The target is a PemK-like, MazF-like toxin of a type II toxin-antitoxin system. Its binding site combines a largely hydrophobic surface, formed by several strands and the C-terminal helix and tail, with a loop bearing acidic residues and a tyrosine. The binder is a helical minibinder of 72 residues.

Target sequence: MKKGDIVLVAFPFSDGPVKKLRPAVVLVSEDGYGDVCLSFVTSRLQRRSEFCIVLQTTAKSGLKAPSMVQLNKIVTLHRDHIQGQIGTVGMAEIQSIDAMLLEMFQL

Starting binder sequence: MDEELKKLLKKVKKRAKKMSKQEISLLLHIILERFPDDEEAKKIIEKFESKGLDIFSHADKLLKEFEKAIKQ

A model of the two together, with the target as the first chain:
């Protein structure tokens, strides 16, 4: 698992035995470290904000519909919440993500 | 230490009061990834981690260590 991977996250929902899987882009991951920094992916493009990056629907990404990563919604979770990998973003998308993160923090 | 790296680290330190530890960690990872061959930065990180500290949990302390090195 590395930066730019698109993974399925079992995000806990408080009320039942069934957890929903949500796609997310890995922002930070270190071998031998339990926590992973992620940003969730959504196909609800009507919710686009200033800090969203549109992701390509390619064979590498595994995304089936136009989607975006919401960089203003970052979460750190233990990697046990990750149920699998569906693909990876491209190099241009990684560069856009990093540039947006630096801009968000005025660097 | 690379001058651009110093500049970016100073900016992060300046804004750190308004950021969470997770946000500082994310920015440090992005910045340091751009300077993978900076030997002084590598030594600082190695020393930091040898004390049982890590970037995810102790990003604010790592930033202080970089600040000390820059003052020298």

At the start, the binder's helix 2 lies across the target's strands and C-terminal helix, helix 1 meets the tail, and helix 4 sits by target Tyr33. All structures here, and all verdicts on whether binding rises, falls or holds, are computed rather than measured.

## Design 1

Q: How would you summarise the effect of M19A on binding?

A: Reduced binding is predicted. Binder Met19, in the loop after helix 1, rests against target Phe105. With alanine, the binder cannot be placed reliably, perhaps because a methyl group is too short to cover that ring. The starting design remains the running best.

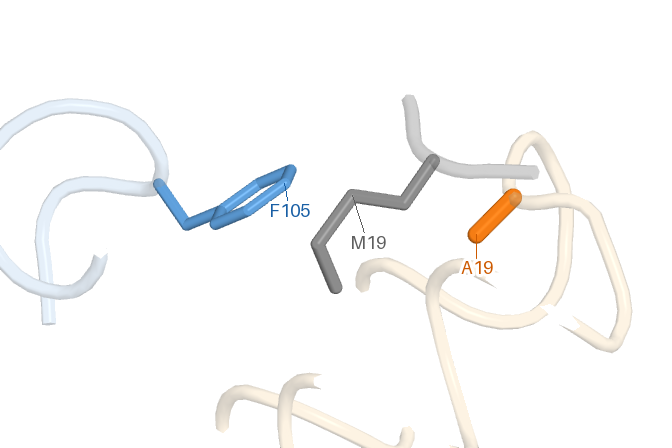
M19A beside target Phe105, with the old side chain in gray, the new one in orange and target residues in blue. Here and below, any dashes link polar atoms that lie close in one sampled model; some don't hold up in repeat predictions, and the text doesn't count them.

## Design 2

Q: Does E23Q strengthen binding to the target?

A: No, predicted binding stays about the same. In binder helix 2, glutamate and glutamine both lie against target Phe105, suggesting that their shared shape matters more than charge. The mutation is not kept here.

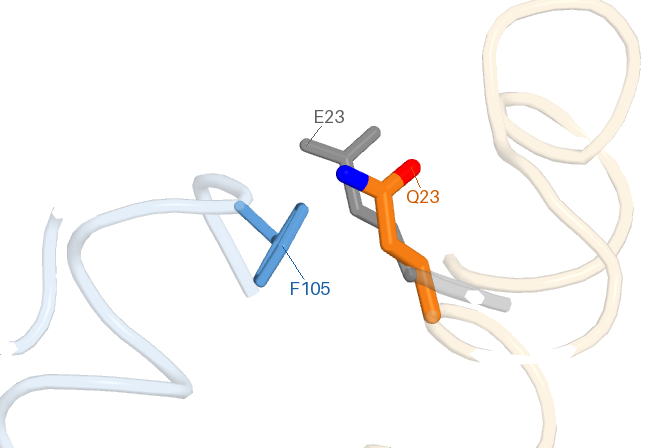
E23Q beside target Phe105.

## Design 3

Q: Can you tell me whether V12L+S57R damages the interface?

A: No, it is predicted to benefit binding greatly. In helix 1, binder Leu12 touches target Leu107, as valine does. In helix 4, Arg57 trades serine's hydrogen bond to target Tyr33 for packing against that residue and a salt bridge to target Asp35. Binder Leu27 also gains contact with target Leu101 and Leu102, and binder Phe56 with target Thr76, while binder Arg15 loses its hydrogen bond to the target's Phe105 backbone.

A long, positive side chain plausibly suits this aromatic and acidic patch, though this design cannot separate the two mutations. Both enter the new running best.

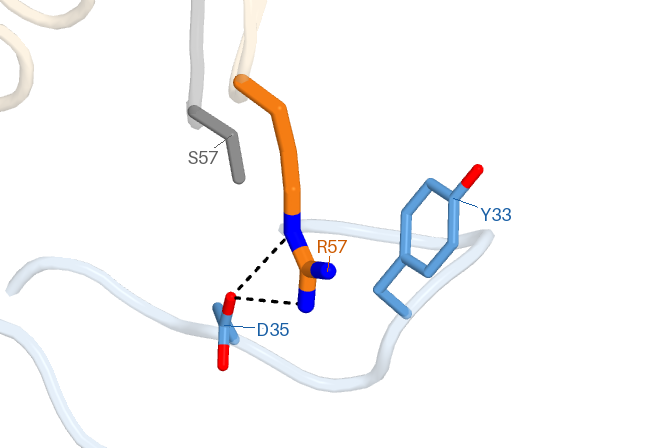
S57R with target Tyr33 and Asp35.

## Design 4

Q: Is L26Y+I30R+R57M harmful or helpful to the complex?

A: Very harmful, by prediction. In the running best, binder Leu26 and Ile30 press helix 2 against target Leu27, Asp98, Leu101 and Leu102. The variant has no dependable bound structure. Added bulk and charge among those leucines could be responsible, as could methionine's inability to form the salt bridge to target Asp35. The mutations are dropped.

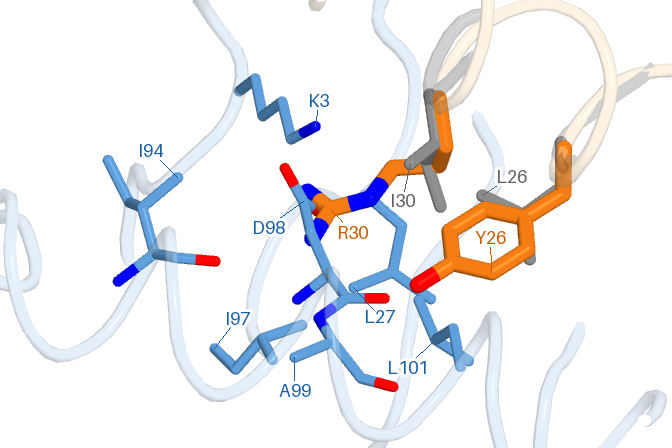
L26Y+I30R laid onto the earlier design's pose, near target Leu27, Asp98 and Leu101.

## Design 5

Q: In brief, what does L26W+I31L+R34H do to binding?

A: Predicted binding is greatly reduced. All three positions lie in binder helix 2, where Leu26 nestles against target Leu27 and Leu101, while Ile31 and Arg34 only graze the area around target Leu102. No convincing complex emerges. The bulky tryptophan is a natural suspect, but its effect is not isolated. The running best stands.

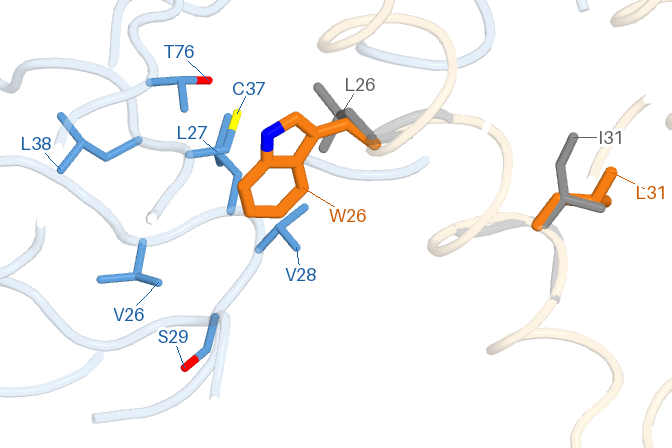
L26W+I31L overlaid on the earlier design's pose, with target Leu27, Val28, Cys37 and Thr76.

## Design 6

Q: Does L12I+L26F make the binder hold more tightly?

A: No, modelled binding gets much weaker. Binder Leu12 normally meets target Leu107, and binder Leu26 meets target Leu27 and Leu101, but the variant's placement is too uncertain to show new contacts. Isoleucine branches nearer the backbone and phenylalanine adds a rigid ring, so either may fit poorly despite being hydrophobic. Neither is kept.

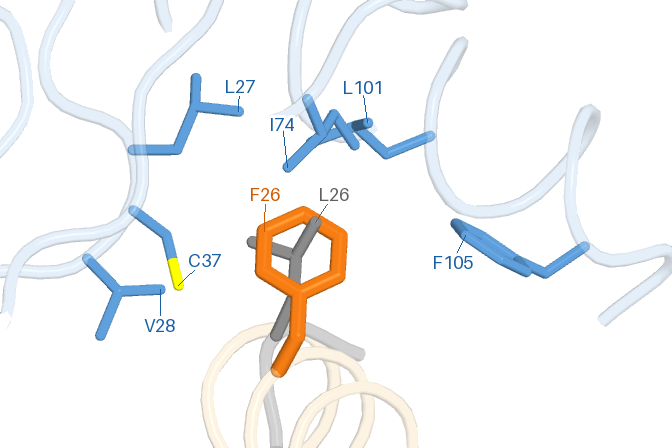
L26F among target Leu27, Cys37, Ile74, Leu101 and Phe105.

## Design 7

Q: Would you say that L26T+I31F damages the interface?

A: Yes, binding is expected to suffer badly. Binder Thr26 touches target Val28 but gives up leucine's contacts with target Leu27 and Leu101. Binder Phe31 settles against target Leu102 and Leu107, which isoleucine hardly reaches, while binder Leu27 loses target Leu102. The added packing apparently cannot make up for a small, polar residue at the centre of the site. The running best is unchanged.

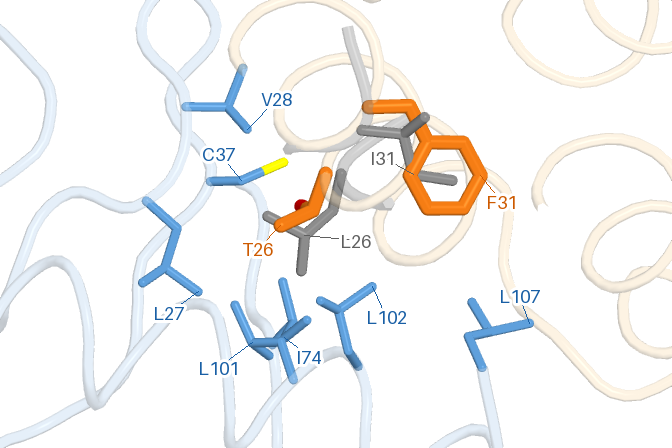
L26T+I31F with target Leu27, Val28, Leu101, Leu102 and Leu107.

## Design 8

Q: Does L12M+I30K harm or help the complex?

A: It does great harm to predicted binding. Binder Lys30 forms a salt bridge to target Asp98 and a hydrogen bond to the target's Leu27 backbone. However, it loses isoleucine's contact with target Leu102 and approaches the like charge of target Lys3. Binder Met12, meanwhile, only brushes target Leu107. The new polar contacts may not repay the lost packing and the cost of taking a charge out of water. Both mutations are discarded.

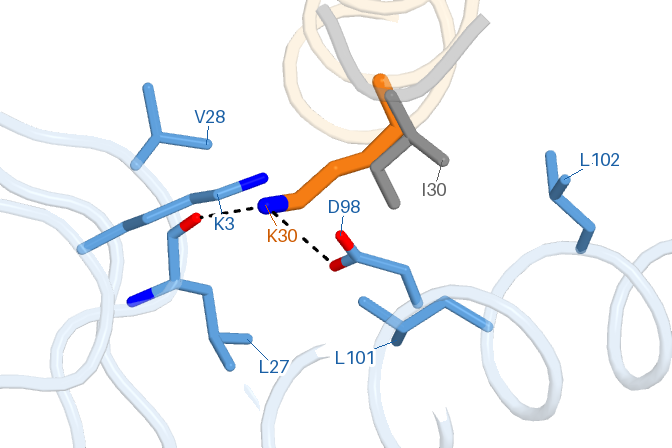
I30K near target Lys3, Leu27, Asp98 and Leu102.

## Design 9

Q: How would you sum up the binding consequence of L12Y+R15E?

A: Sharply reduced binding is predicted. Both mutations alter helix 1, where binder Leu12 contacts target Leu107 and binder Arg15 hydrogen-bonds to target Gln106. No reliable arrangement is found for the variant. Tyrosine may crowd the target's tail, and glutamate may be repelled by its terminal carboxylate. Neither is carried forward.

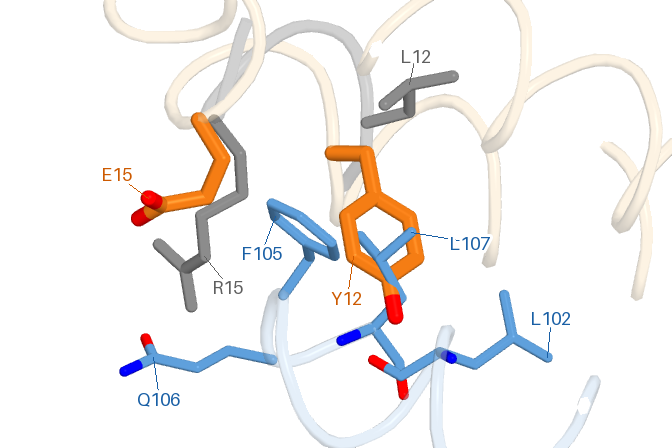
L12Y+R15E laid onto the earlier design's pose, beside target Phe105, Gln106 and Leu107.

## Design 10

Q: Does L8E+L12E strengthen binding?

A: No, computed binding becomes far weaker. In the running best, binder Leu12 lies against target Leu107, with binder Leu8 at the fringe of that contact. The variant yields no trustworthy complex. Glutamates probably make poor neighbours for the target's leucine, and they might also disturb the binder's own fold. The running best stays.

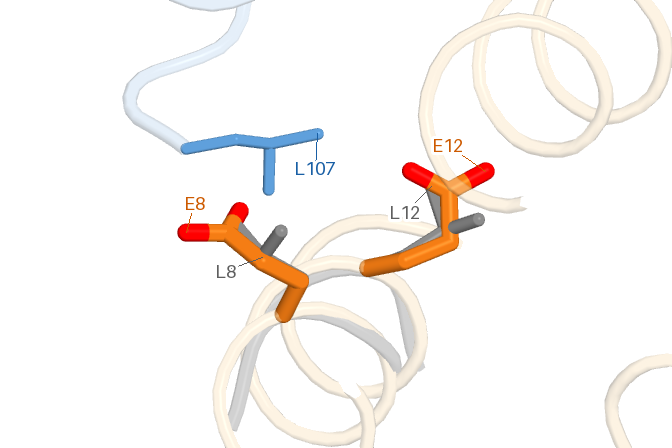
L8E+L12E superimposed on the earlier design's pose, next to target Leu107.

## Design 11

Q: Could you tell me whether E23Q+D54T+F56L damages the interface?

A: No, binding is predicted to benefit. Binder Gln23 stays against target Phe105. In the loop before helix 4, Thr54 keeps aspartate's contact with target Tyr33 and adds packing and a hydrogen bond to target Asp31. Binder Leu56 retains target Val28, Asp35 and Val36 but no longer reaches Thr76. Binder Gln22 gains contact with target Ile74 and Val75, including a hydrogen bond to the Ile74 backbone.

Swapping a negative charge for a hydroxyl beside an acidic loop is a plausible advantage, but no single mutation can claim the gain. All three join the running best.

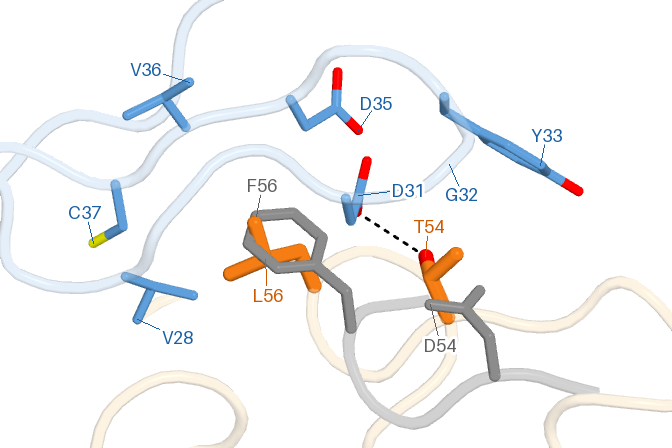
D54T+F56L with target Val28, Asp31, Tyr33, Asp35 and Val36.

## Design 12

Q: Is L12F+R34I+R57Q harmful or helpful?

A: It is predicted to be very harmful. Binder Phe12 meets target Leu107, which leucine by now only skims, and binder position 34 stays marginal. Binder Gln57 hydrogen-bonds to target Asp35 but lacks arginine's salt bridge and its packing against target Tyr33. Binder Arg15 also lets go of target Gln106, and binder Gln22 loses its hydrogen bond to target Ile74. These losses may add up, and the design is set aside.

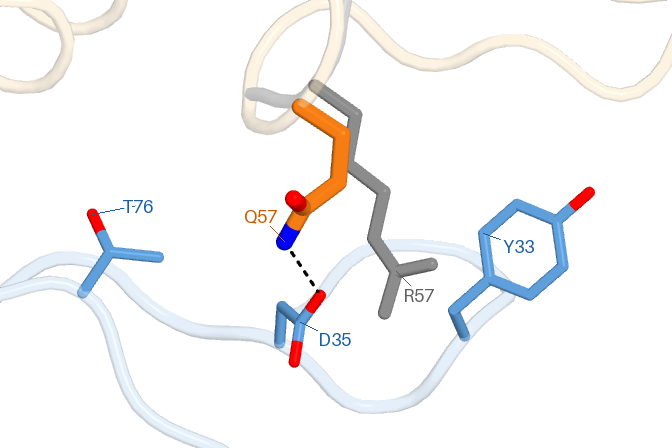
R57Q near target Tyr33, Asp35 and Thr76.

## Design 13

Q: What, in short, does R57S mean for binding?

A: Predicted binding is reduced. Back as serine, binder position 57 still touches target Tyr33 but has no salt bridge to Asp35. Elsewhere, binder His29 and Ile55 gain hydrogen bonds to target Glu30, while binder Leu26 loses target Cys37 and Ile74, and binder Arg15 loses a hydrogen bond to target Gln106. This single reversal shows that arginine itself contributes, probably through charge pairing. Arg57 stays.

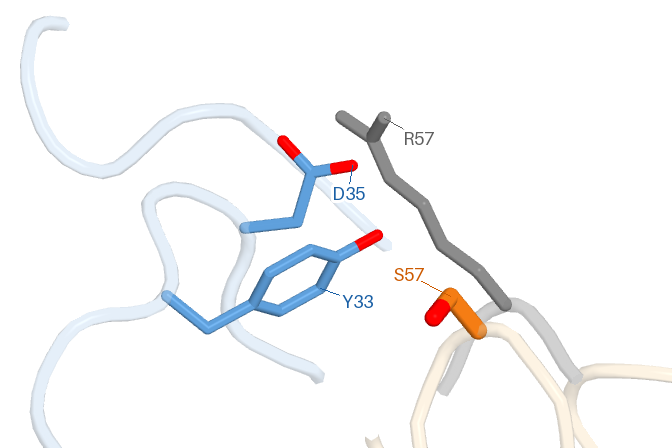
R57S beside target Tyr33 and Asp35.

## Design 14

Q: Does L27E+L56F tighten binding to the target?

A: No, binding is modelled as much weaker, with no credible bound structure. Binder Leu27 in helix 2 normally sits among target Leu101, Leu102, Phe105 and Leu107, an unwelcoming place for a carboxylate. Since earlier running bests tolerate Phe56 against target Val28, the glutamate is the likelier cause, although it is not tested alone. Both mutations are dropped.

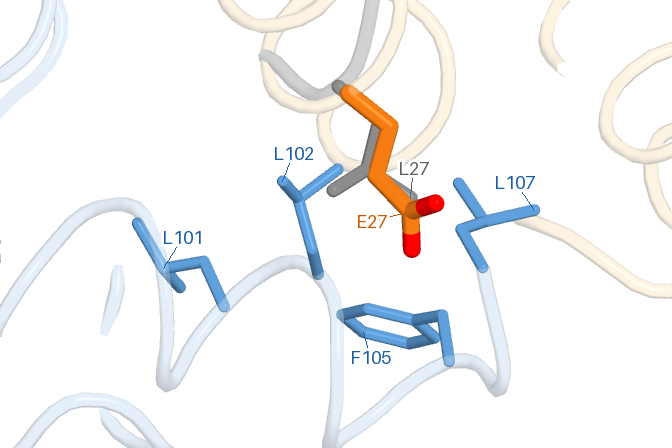
L27E laid onto the earlier design's pose, among target Leu101, Leu102, Phe105 and Leu107.

## Design 15

Q: Would you expect L26F+G52E+R57A to damage the interface?

A: Yes, predicted binding suffers greatly. Binder Phe26 keeps target Ile74 and Leu101 and reaches Phe105, but loses target Leu27 and Cys37. In the binder's loop, Glu52 lacks glycine's backbone hydrogen bond to target Tyr33. Binder Ala57 forfeits the salt bridge to target Asp35, and binder Gln22 leaves target Ile74 and Val75. New contacts from helix 4 to target Glu30 seem insufficient to compensate, and the running best stands.

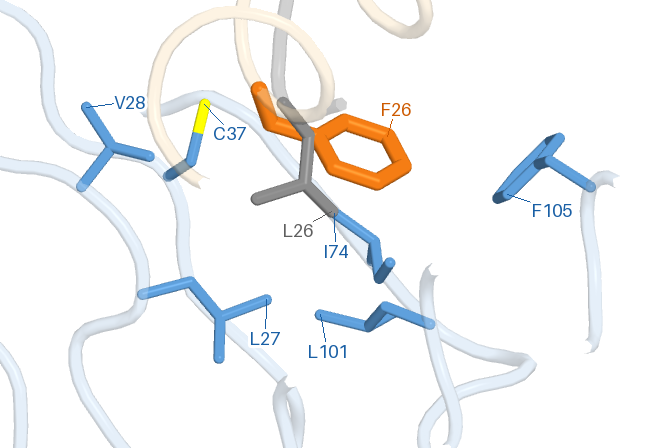
L26F with target Leu27, Cys37, Ile74, Leu101 and Phe105.

## Design 16

Q: Is I30L harmful or helpful to the complex?

A: Neither; it is predicted to be roughly neutral. Like isoleucine, binder Leu30 contacts target Asp98, Leu101 and Leu102. Binder Leu8 gains target Leu107, while binder Leu27 loses target Leu102. The position seems to accept either aliphatic shape, and Ile30 is retained.

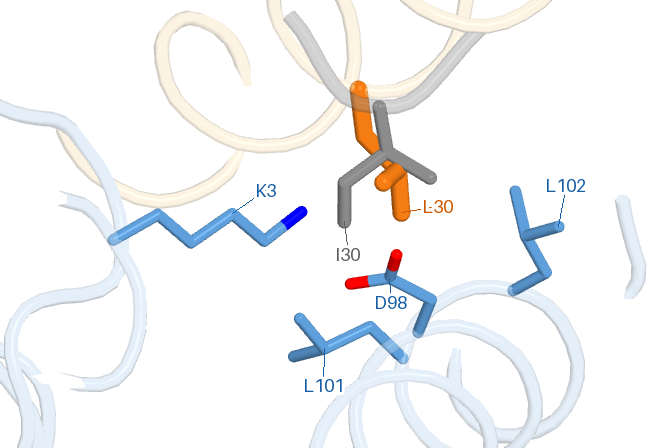
I30L near target Asp98, Leu101 and Leu102.

## Design 17

Q: How would you summarise the effect of L56I?

A: Predicted binding is essentially unaltered. Binder Ile56 keeps target Val28 and Asp35 and exchanges Val36 for Asp31. Binder Leu26 loses target Cys37 and binder His58 loses target Tyr33, at little apparent cost. A similar hydrophobic volume may be enough here. Leu56 stays in the running best.

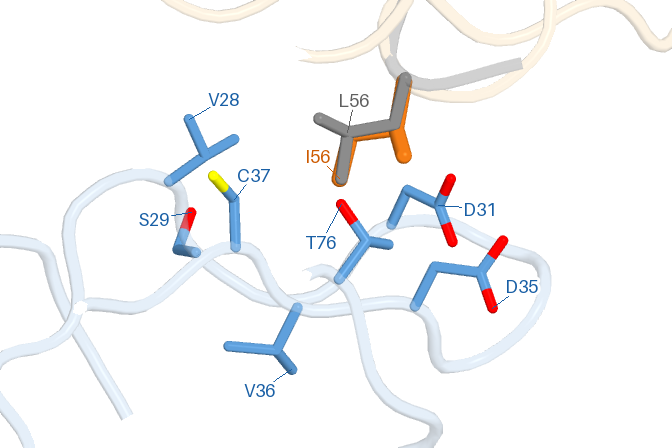
L56I with target Val28, Asp31, Asp35 and Val36.

## Design 18

Q: Does H29A strengthen binding to the target?

A: Yes, it strengthens predicted binding. In binder helix 2, alanine touches target Val28 just as histidine does, and binder Arg15 loses a hydrogen bond to target Gln106. The contacts do not explain the gain, though alanine's strong preference for helices might contribute. The mutation is kept.

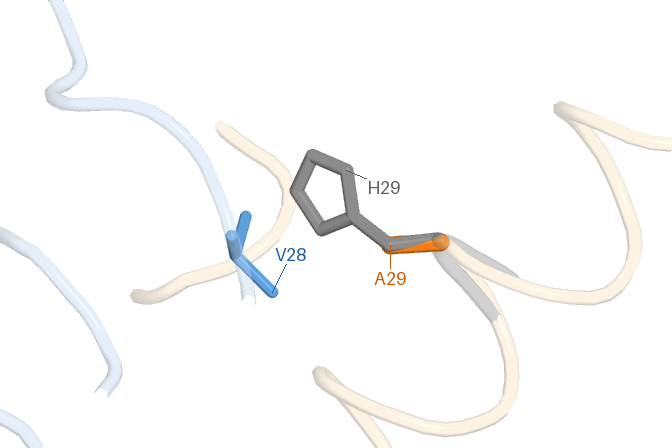
H29A beside target Val28.

## What the predictions favor

Design 18 is the best overall. It carries V12L+E23Q+H29A+D54T+F56L+S57R and is predicted to bind far better than the start, with a confidently modelled interface.

Final binder sequence: MDEELKKLLKKLKKRAKKMSKQQISLLLAIILERFPDDEEAKKIIEKFESKGLTILRHADKLLKEFEKAIKQ

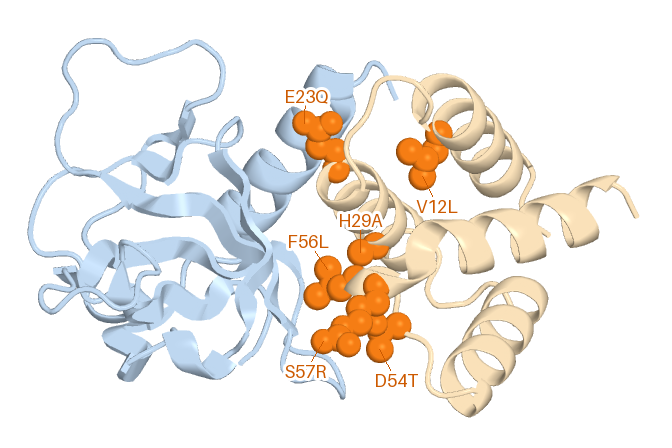
The whole final complex, with the target in pale blue, the binder in pale orange and side chains that differ from the start as orange spheres.

The predictions favor a core of medium-sized aliphatic side chains on binder helix 2. Binder Leu26 fits against target Leu27, Cys37, Ile74 and Leu101, while binder Leu27 and an isoleucine or leucine at 30 cover the target's C-terminal helix. Alanine is preferred to histidine at binder position 29. Around this core, binder Met19 and a glutamine or glutamate at 23 meet target Phe105, and helix 1, with Leu8, Leu12 and Arg15, lies along the target's tail.

At the target's acidic loop, the predictions favor binder Arg57, which pairs with target Asp35 and leans on Tyr33. Leucine or isoleucine serves at binder position 56, and Thr54, adopted alongside other mutations, hydrogen-bonds to target Asp31.

Shortening binder Met19 or Arg57 lowers predicted binding on its own. Designs with an aromatic residue or threonine at binder position 26, a charge at 27 or 30, or glutamates facing the target's tail all fare much worse. These changes always come with other mutations, so the blame is less certain, but the predictions favor avoiding them.